The surface we are looking at belongs to a bacterial glutaredoxin, and it is mostly helical. Its middle is a hydrophobic stretch of valine, leucine, isoleucine and phenylalanine, with polar and charged side chains around the rim.

Here is the target: MSGITIYTKKHCSYCVQAKVLLQSKEYLFHEISLEAHPELLLEVMERSGQRTVPQIFVGNQSVGGFTELFQKISNGEFDALIQPST

And here is our starting minibinder, 92 residues long: SRRERRQLARDLDRNLIKLLGLPPAEARRRVNLVRRIARRVVRRGPGLSNRALARRGMRRLRRRVRLSRPAEILLTVLMAFHVQEEREELAD

Backbone model:
Amino acid sequence: MSGITIYTKKHCSYCVQAKVLLQSKEYLFHEISLEAHPELLLEVMERSGQRTVPQIFVGNQSVGGFTELFQKISNGEFDALIQPST
Amino acid sequence: SRRERRQLARDLDRNLIKLLGLPPAEARRRVNLVRRIARRVVRRGPGLSNRALARRGMRRLRRRVRLSRPAEILLTVLMAFHVQEEREELAD
């Protein structure tokens, strides 16, 4: 089962929404604050192709921000990312 | 702070209104209904967990409005948030 990581900043409404969405589906996740870990900014930007927060990853795979997370949960693709095909 | 929490609540409502894909007036009515339901379930069951209260809130909402799966997901997020906010208001 691949792990979920969310990169966030303070004063970020979409970050709050993403965490609430993950919590409401009972997904376990790790939160990393980019204020607390500014050395990770370039890496997160390179891996996601985006400069914004939140940024959600499943293992090494970039999901994107809140809108992308919501869309993948809605269409069932997110569960496929967490549970690789057998 | 209380001012920051109220601003966050307004931002979340606005974000979800954009994503619901409904006429703005209808989207606002759905958001306002969620807030009213959240307040009611918190006041009637203050000993319940936030998760239990959010589930009660969504059950009440589904009786009043038919929801597509995307709308249900978004309003579940909003319900969970406002249940938490209502409990914070009572604790203050």
């Amino acid at each position: 089962m691949s792990g979920i990581t969310i990169y966030t900043k303070k004063h970020c409404s979409y970050c709050v929404q993403a965490k609430v969405l993950l919590q409401s589906k009972e997904y376990l996740f790790h939160e990393i604050s980019l204020e607390a870990h500014p050395e990770l900014l370039l890496e997160v930007m390179e891996r996601s192709g985006q400069r914004t927060v939140p940024q959600i990853f499943v293992g090494n795979q970039s999901v994107g921000g809140f809108t992308e997370l919501f869309q993948k949960i809605s269409n069932g693709e997110f569960d496929a990312l967490i549970q690789p095909s057998t | 702070s209380r001012r920051e929490r109220r601003q966050l609540a307004r931002d979340l409502d606005r974000n979800l209104i954009k994503l619901l894909g409904l006429p703005p007036a209808e989207a606002r009515r759905r958001v306002n209904l969620v807030r009213r339901i959240a307040r009611r379930v918190v006041r009637r069951g203050p000993g319940l967990s936030n998760r239990a209260l959010a589930r009660r809130g969504m059950r009440r909402l589904r009786r009043r409005v038919r929801l597509s799966r995307p709308a249900e997901i978004l309003l579940t997020v909003l319900m969970a948030f406002h249940v938490q906010e209502e409990r914070e208001e009572l604790a203050d």

The binder's helix 1 lies along target S13, Y14, V16 and Q17 and reaches F66. Helix 4 covers target V20, L21, F70 and their neighbours, while helix 3 offers a salt bridge to target E26. Every complex we discuss is a computed model, and every outcome is a prediction rather than a measurement. We compare each variant with the parent sequence, meaning the best design up to that point.

## Variant 1: L19W

We begin with binder L19, which rests against target F66. With L19W, predicted binding is greatly diminished. The model cannot place this binder reliably, so we can only infer that the indole is too bulky for the leucine's space.

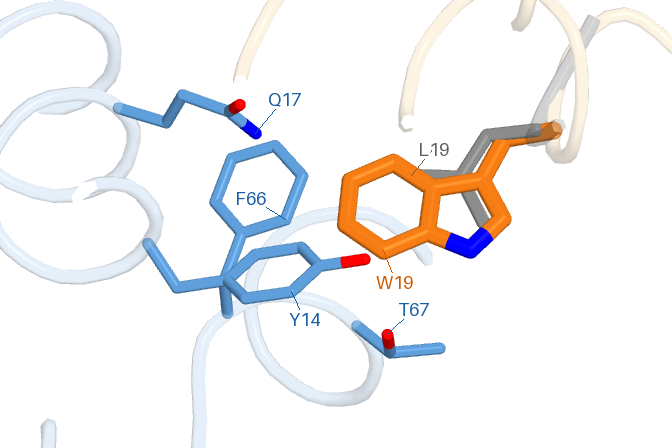
L19W is laid onto the parent's pose, with the old side chain gray, the new one orange, and target Y14, Q17, F66 and T67 blue. Dashes in these pictures mark polar contacts in a single prediction; only those that persist from model to model count as bonds in the text.

## Variant 2: N15Y

Binder N15 hydrogen-bonds to target S13 and Q17 and leans on Y14 and Q17. Predicted binding strength for N15Y seems far lower than for the parent sequence. No dependable pose emerges; a long aromatic group probably cannot reproduce the small amide's bonds.

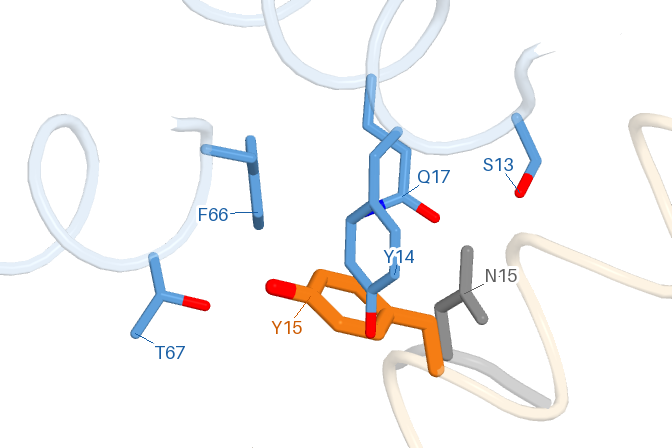
N15Y is overlaid on the parent's pose beside target S13, Y14, Q17, F66 and T67.

## Variant 3: D13V

Binder D13, also in helix 1, has no lasting contact with the target. If we make D13V, the binder is expected to bind worse. Its placement becomes uncertain, and the contacts don't tell us why.

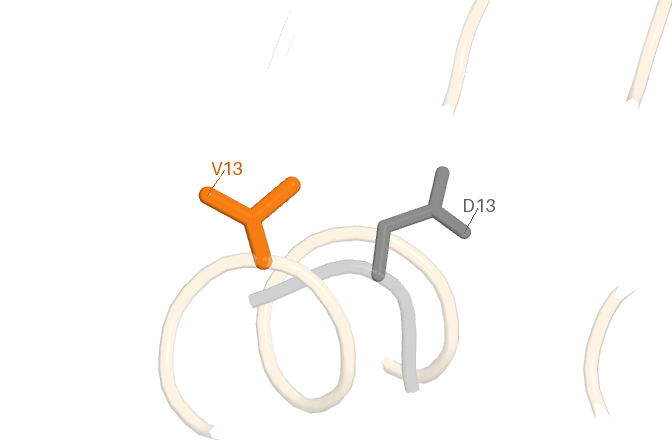
D13V is overlaid on the parent's pose, with no target residue near enough to draw.

## Variant 4: R69L/I73Y

Now to helix 4. Binder R69 hydrogen-bonds to the backbone of target I73 and S74, near the like-charged target K25. The binder's own I73 touches target F70, I73 and S74. The computed verdict on R69L/I73Y is sharply reduced binding. We get no trustworthy complex. Lost backbone bonds or an oversized ring could outweigh any relief from charge repulsion.

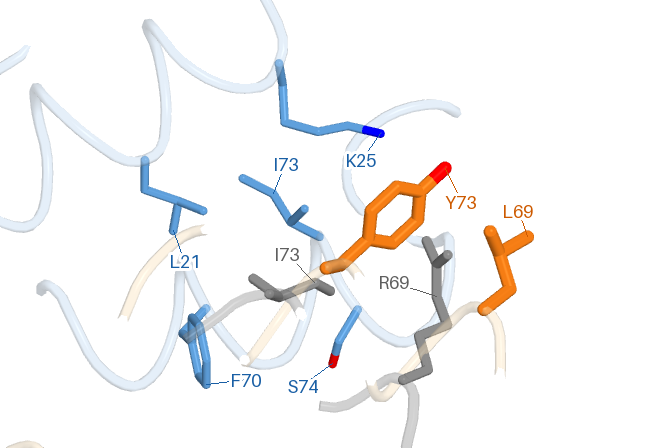
R69L/I73Y appears with target L21, K25, F70, I73 and S74.

## Variant 5: L12F/L74F

Binder L12 sits against target S13 and Q17, and binder L74 against target F66 and F70. With L12F/L74F, modelled binding falls steeply. The binder finds no clear position, perhaps through crowding, though we cannot say which ring is responsible.

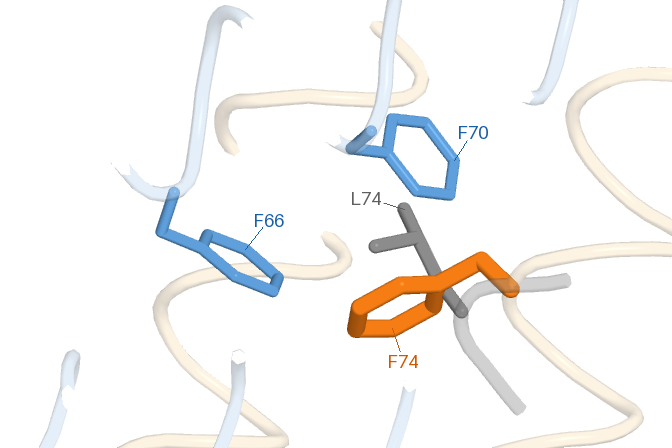
L74F is shown beside target F66 and F70.

## Variant 6: L8Y

Back in helix 1, binder L8 touches target S13 and V16. Computed binding for L8Y seems weaker than for the parent sequence. The pose is unresolved, and a reasonable guess is that tyrosine needs more room than this spot offers.

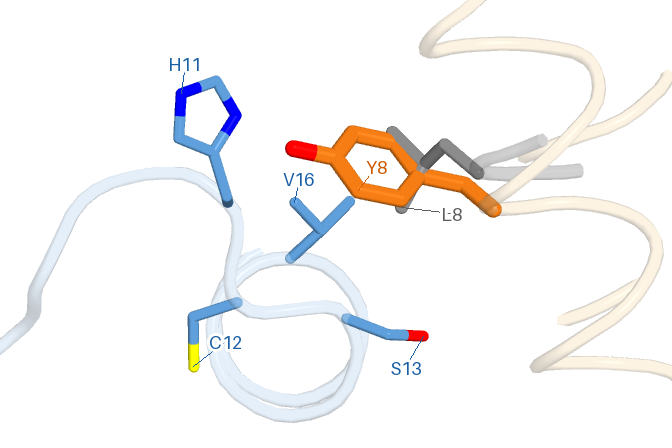
L8Y appears with target H11, C12, S13 and V16.

## Variant 7: L12F/I73M

Here we change binder L12, over target S13 and Q17, together with binder I73, over target F70, I73 and S74. If we make L12F/I73M, the binder is predicted to bind worse. Again there is no reliable pose. Both variants carrying F12 lose ground, which casts suspicion on it without isolating it.

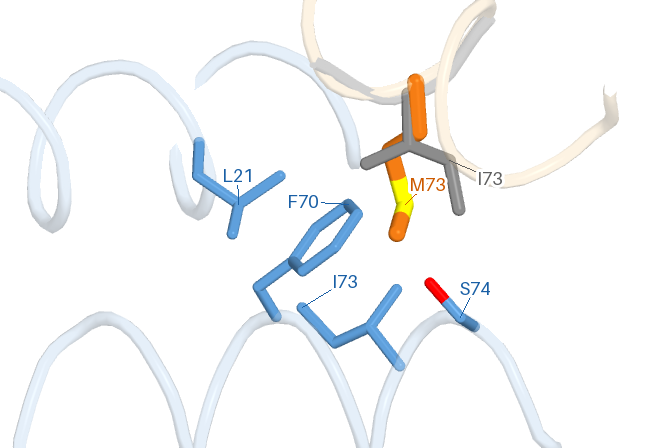
I73M is shown with target L21, F70, I73 and S74.

## Variant 8: L8T/L16A

Binder L8 contacts target S13 and V16, while binder L16 only grazes target Q17. The predicted verdict on L8T/L16A is greatly improved binding, and this becomes the parent sequence.

T8 keeps target V16, and A16 still grazes Q17. Elsewhere, binder D11 now meets target S13, and binder V77 reaches target Q17. Smaller side chains may let the helices settle more comfortably on the target, but the credit belongs to the pair.

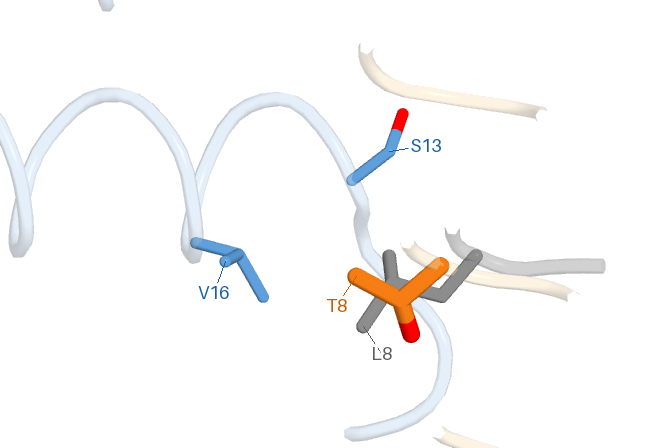
L8T is drawn beside target S13 and V16.

## Variant 9: L12M/L19F

In this parent, binder L12 touches target S13, V16 and Q17, and binder L19 touches target F66. With L12M/L19F, predicted binding is much diminished.

M12 retains only Q17, while F19 spreads over target Y14, F66 and T67. Binder N15, P70 and L74 lose their packing against target Q17, F70 and F66, respectively. The larger ring may gain local contact while levering helix 4 away.

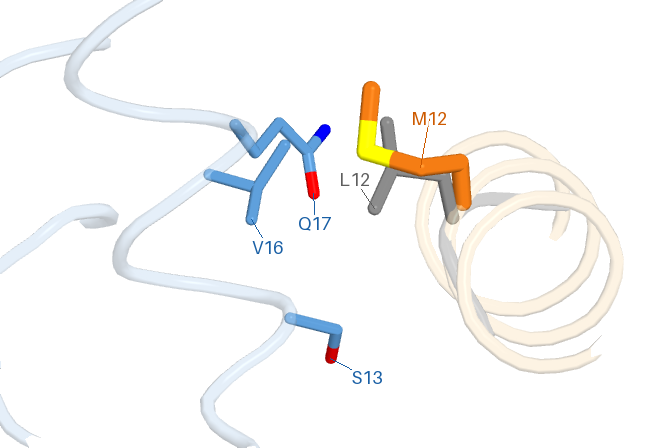
L12M appears with target S13, V16 and Q17.

## Variant 10: L12A/A80K

We shorten that same L12 and lengthen binder A80, which just brushes target V20 from helix 4. Predicted binding for L12A/A80K seems about level with the parent sequence, which we keep.

A12 touches only target Q17, and K80 lies against V20. Binder E4 and D11 gain hydrogen bonds to target H11 and S13, respectively, while binder N15 loses its bond to S13. Gains and losses plausibly cancel.

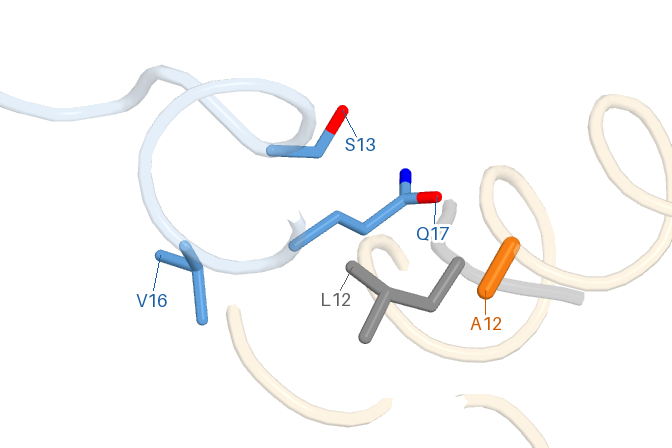
L12A is shown with target S13, V16 and Q17.

## Variant 11: T8I

Binder T8 rests on target V16. If we make T8I, the binder is expected to bind less well. I8 still touches V16, but binder V77 loses target Q17. Taken with the leucine and tyrosine results, this suggests that a small, polar residue suits position 8.

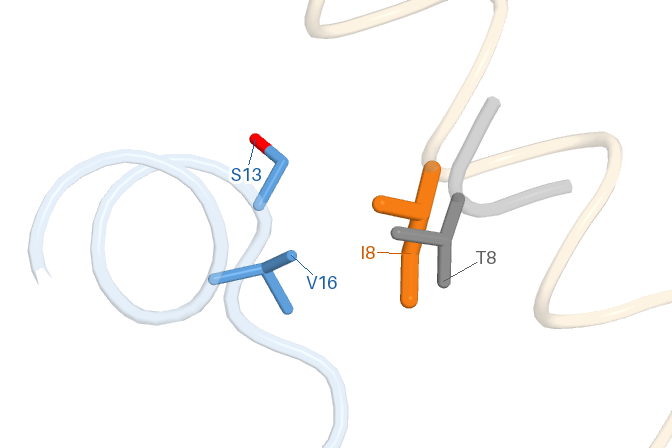
T8I is drawn beside target S13 and V16.

## Variant 12: N15Q/V77W

Binder N15 hydrogen-bonds to target S13 and Q17, and binder V77 nestles among target Q17, V20 and L21. The modelled verdict on N15Q/V77W is severely reduced binding. No convincing pose remains. The longer amide may overshoot its partners, the tryptophan may not fit, or both.

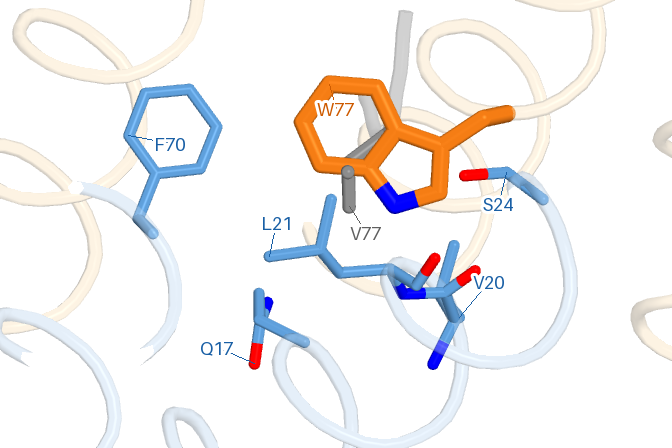
V77W appears with target Q17, V20, L21, S24 and F70.

## Variant 13: K18L

Binder K18, in helix 1, makes glancing contact with target Y14. With K18L, computed binding is diminished. L18 has no persistent target contact, and so small a difference hardly explains the result.

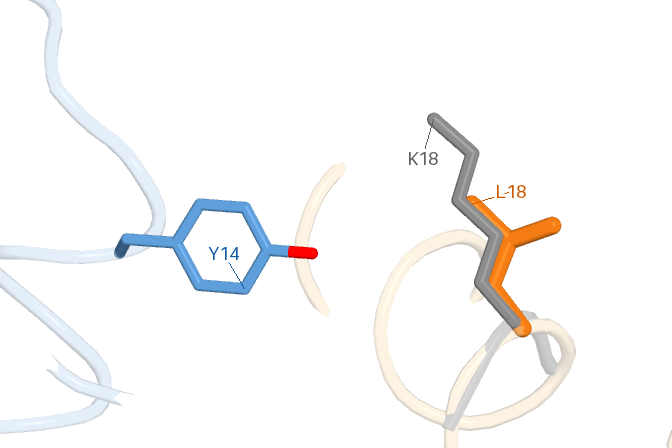
K18L is shown near target Y14.

## Variant 14: L12A/N15E

Binder L12 covers target S13, V16 and Q17, next to N15 and its bonds to S13 and Q17. Predicted binding for L12A/N15E seems far weaker than for the parent sequence.

A12 keeps only Q17. E15 switches its hydrogen bonds to target Y14 and T67, and binder P70 loses target F70. Since L12A is tolerated alongside A80K, the redirected position 15 is the likelier cause.

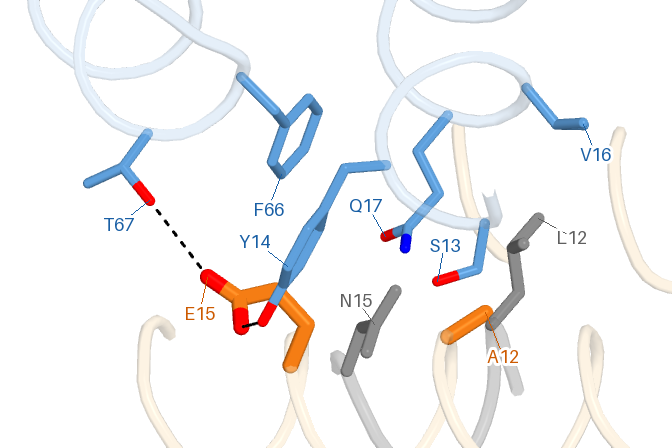
L12A/N15E appears with target S13, Y14, V16, Q17, F66 and T67.

## Variant 15: L12V

This time binder L12, against target S13, V16 and Q17, changes alone. If we make L12V, the binder is predicted to bind better, so we carry it forward.

V12 keeps S13 and Q17, and binder E4 now touches target H11. Some packing disappears, including binder T8 against target V16. A compact side chain apparently fits better here, even at the cost of contacts.

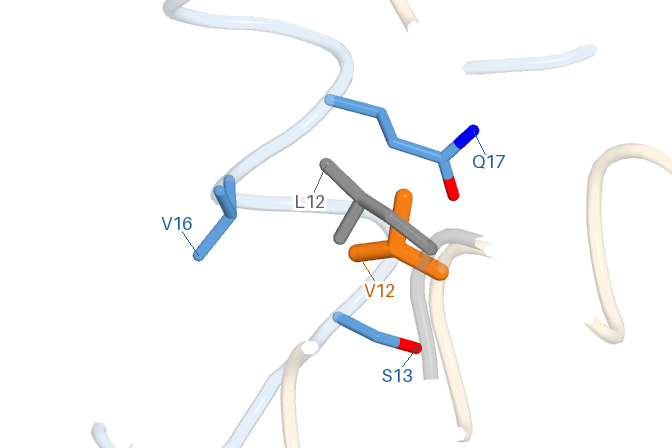
L12V is drawn with target S13, V16 and Q17.

## Variant 16: V12L/V77Y

Binder V12 lies on target S13 and Q17, and binder V77 on target Q17, V20 and L21. The computed verdict on V12L/V77Y is greatly reduced binding. The complex has no settled arrangement. Restoring leucine undoes the previous gain, and the ring at 77 probably adds crowding.

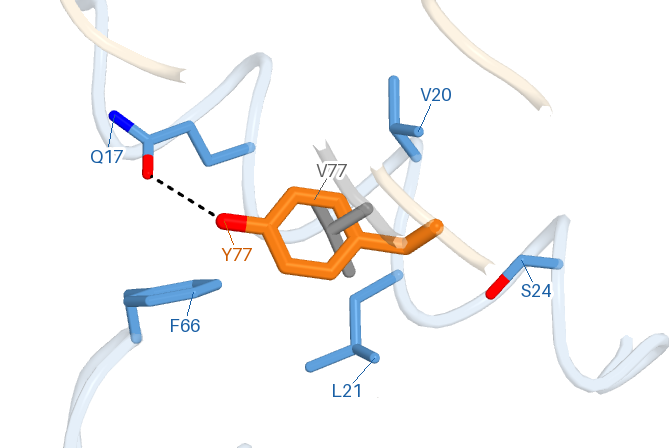
V77Y appears with target Q17, V20, L21, S24 and F66.

## Variant 17: R51K/P70A

Binder R51, in helix 3, lies against target E26, forms a salt bridge with it and hydrogen-bonds to the backbone of target Q23. Binder P70 touches target F70. With R51K/P70A, predicted binding is roughly preserved, and the parent sequence stays.

K51 keeps only the salt bridge, and A70 still meets F70. Those may be the interactions that matter at these positions.

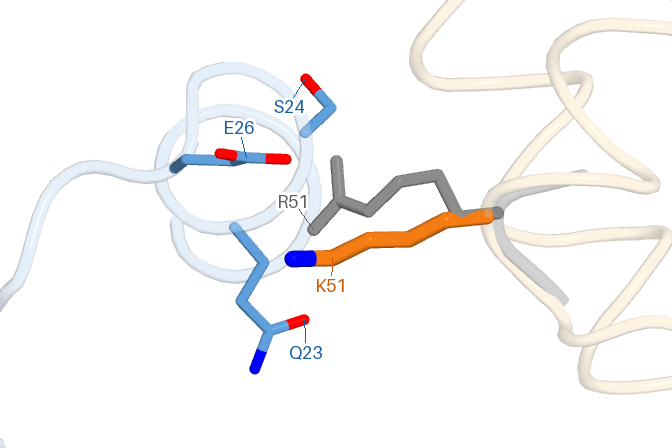
R51K is shown with target Q23, S24 and E26.

## Variant 18: I73H

Binder I73 presses against target F70, I73 and S74. Modelled binding for I73H seems far weaker than for the parent sequence.

Histidine keeps those neighbours and even hydrogen-bonds to S74. But binder R69 loses its bond to that serine's backbone, and binder L74 and V77 lose target F66 and Q17, respectively. A polar ring probably sits poorly on this hydrophobic patch and unsettles helix 4.

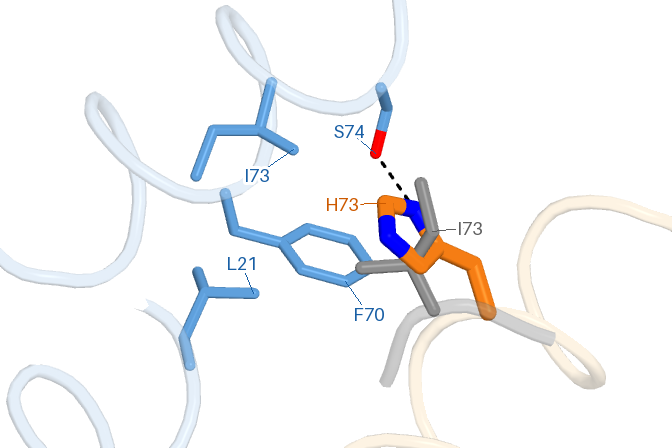
I73H appears with target L21, F70, I73 and S74.

## Variant 19: A16S/A80T

Binder A16 now has no stable target contact, and binder A80 only skims target V20. If we make A16S/A80T, the binder is expected to bind better, and we keep both changes.

S16 hydrogen-bonds to target Q17, T80 packs against V20, and binder P70 reaches target S74. Each small addition seems to match the chemistry facing it, though we cannot separate their contributions.

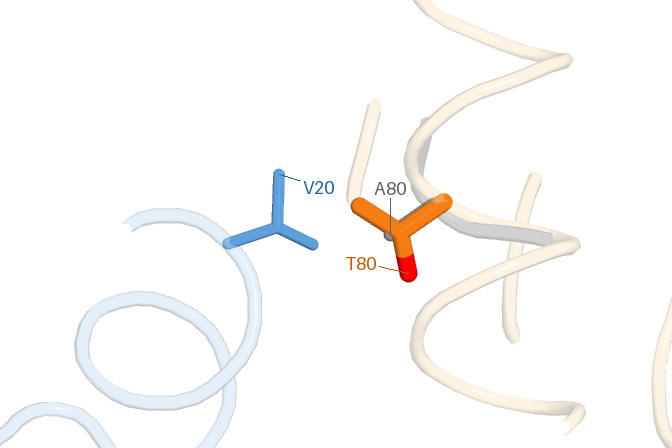
A80T is drawn beside target V20.

## What this surface asks of a binder

Our best design carries L8T/L12V/L16S/A80T and is predicted to bind far better than the start, with a confidently modelled interface.

Its sequence is: SRRERRQTARDVDRNSIKLLGLPPAEARRRVNLVRRIARRVVRRGPGLSNRALARRGMRRLRRRVRLSRPAEILLTVLMTFHVQEEREELAD

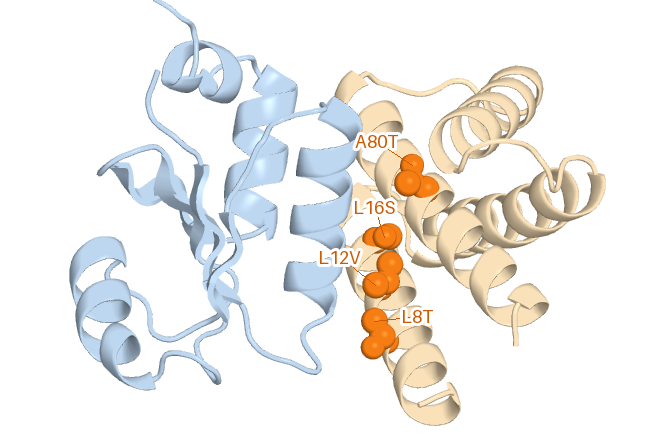
The whole final complex shows the target in pale blue and the binder in pale orange, with side chains that differ from the start as orange spheres.

So what do the predictions favor? On binder helix 1, they favor compact residues: threonine at 8, valine at 12, and serine at 16 facing target Q17. They keep asparagine at 15 for its bonds to target S13 and Q17, and leucine at 19 against target F66. Binder D13 and K18 are best left as they are, despite scant contact.

On helix 4, they favor aliphatic I73, L74 and V77 over the target's hydrophobic middle, with T80 on target V20 and F81 on target V16. At the rim, binder R69 bonds to the target backbone, and a positive side chain at 51 pairs with target E26.

Above all, the predictions warn against added bulk. Every variant that introduces an aromatic ring at binder position 8, 12, 15, 19, 73, 74 or 77 fares worse, even when that ring makes new contacts of its own.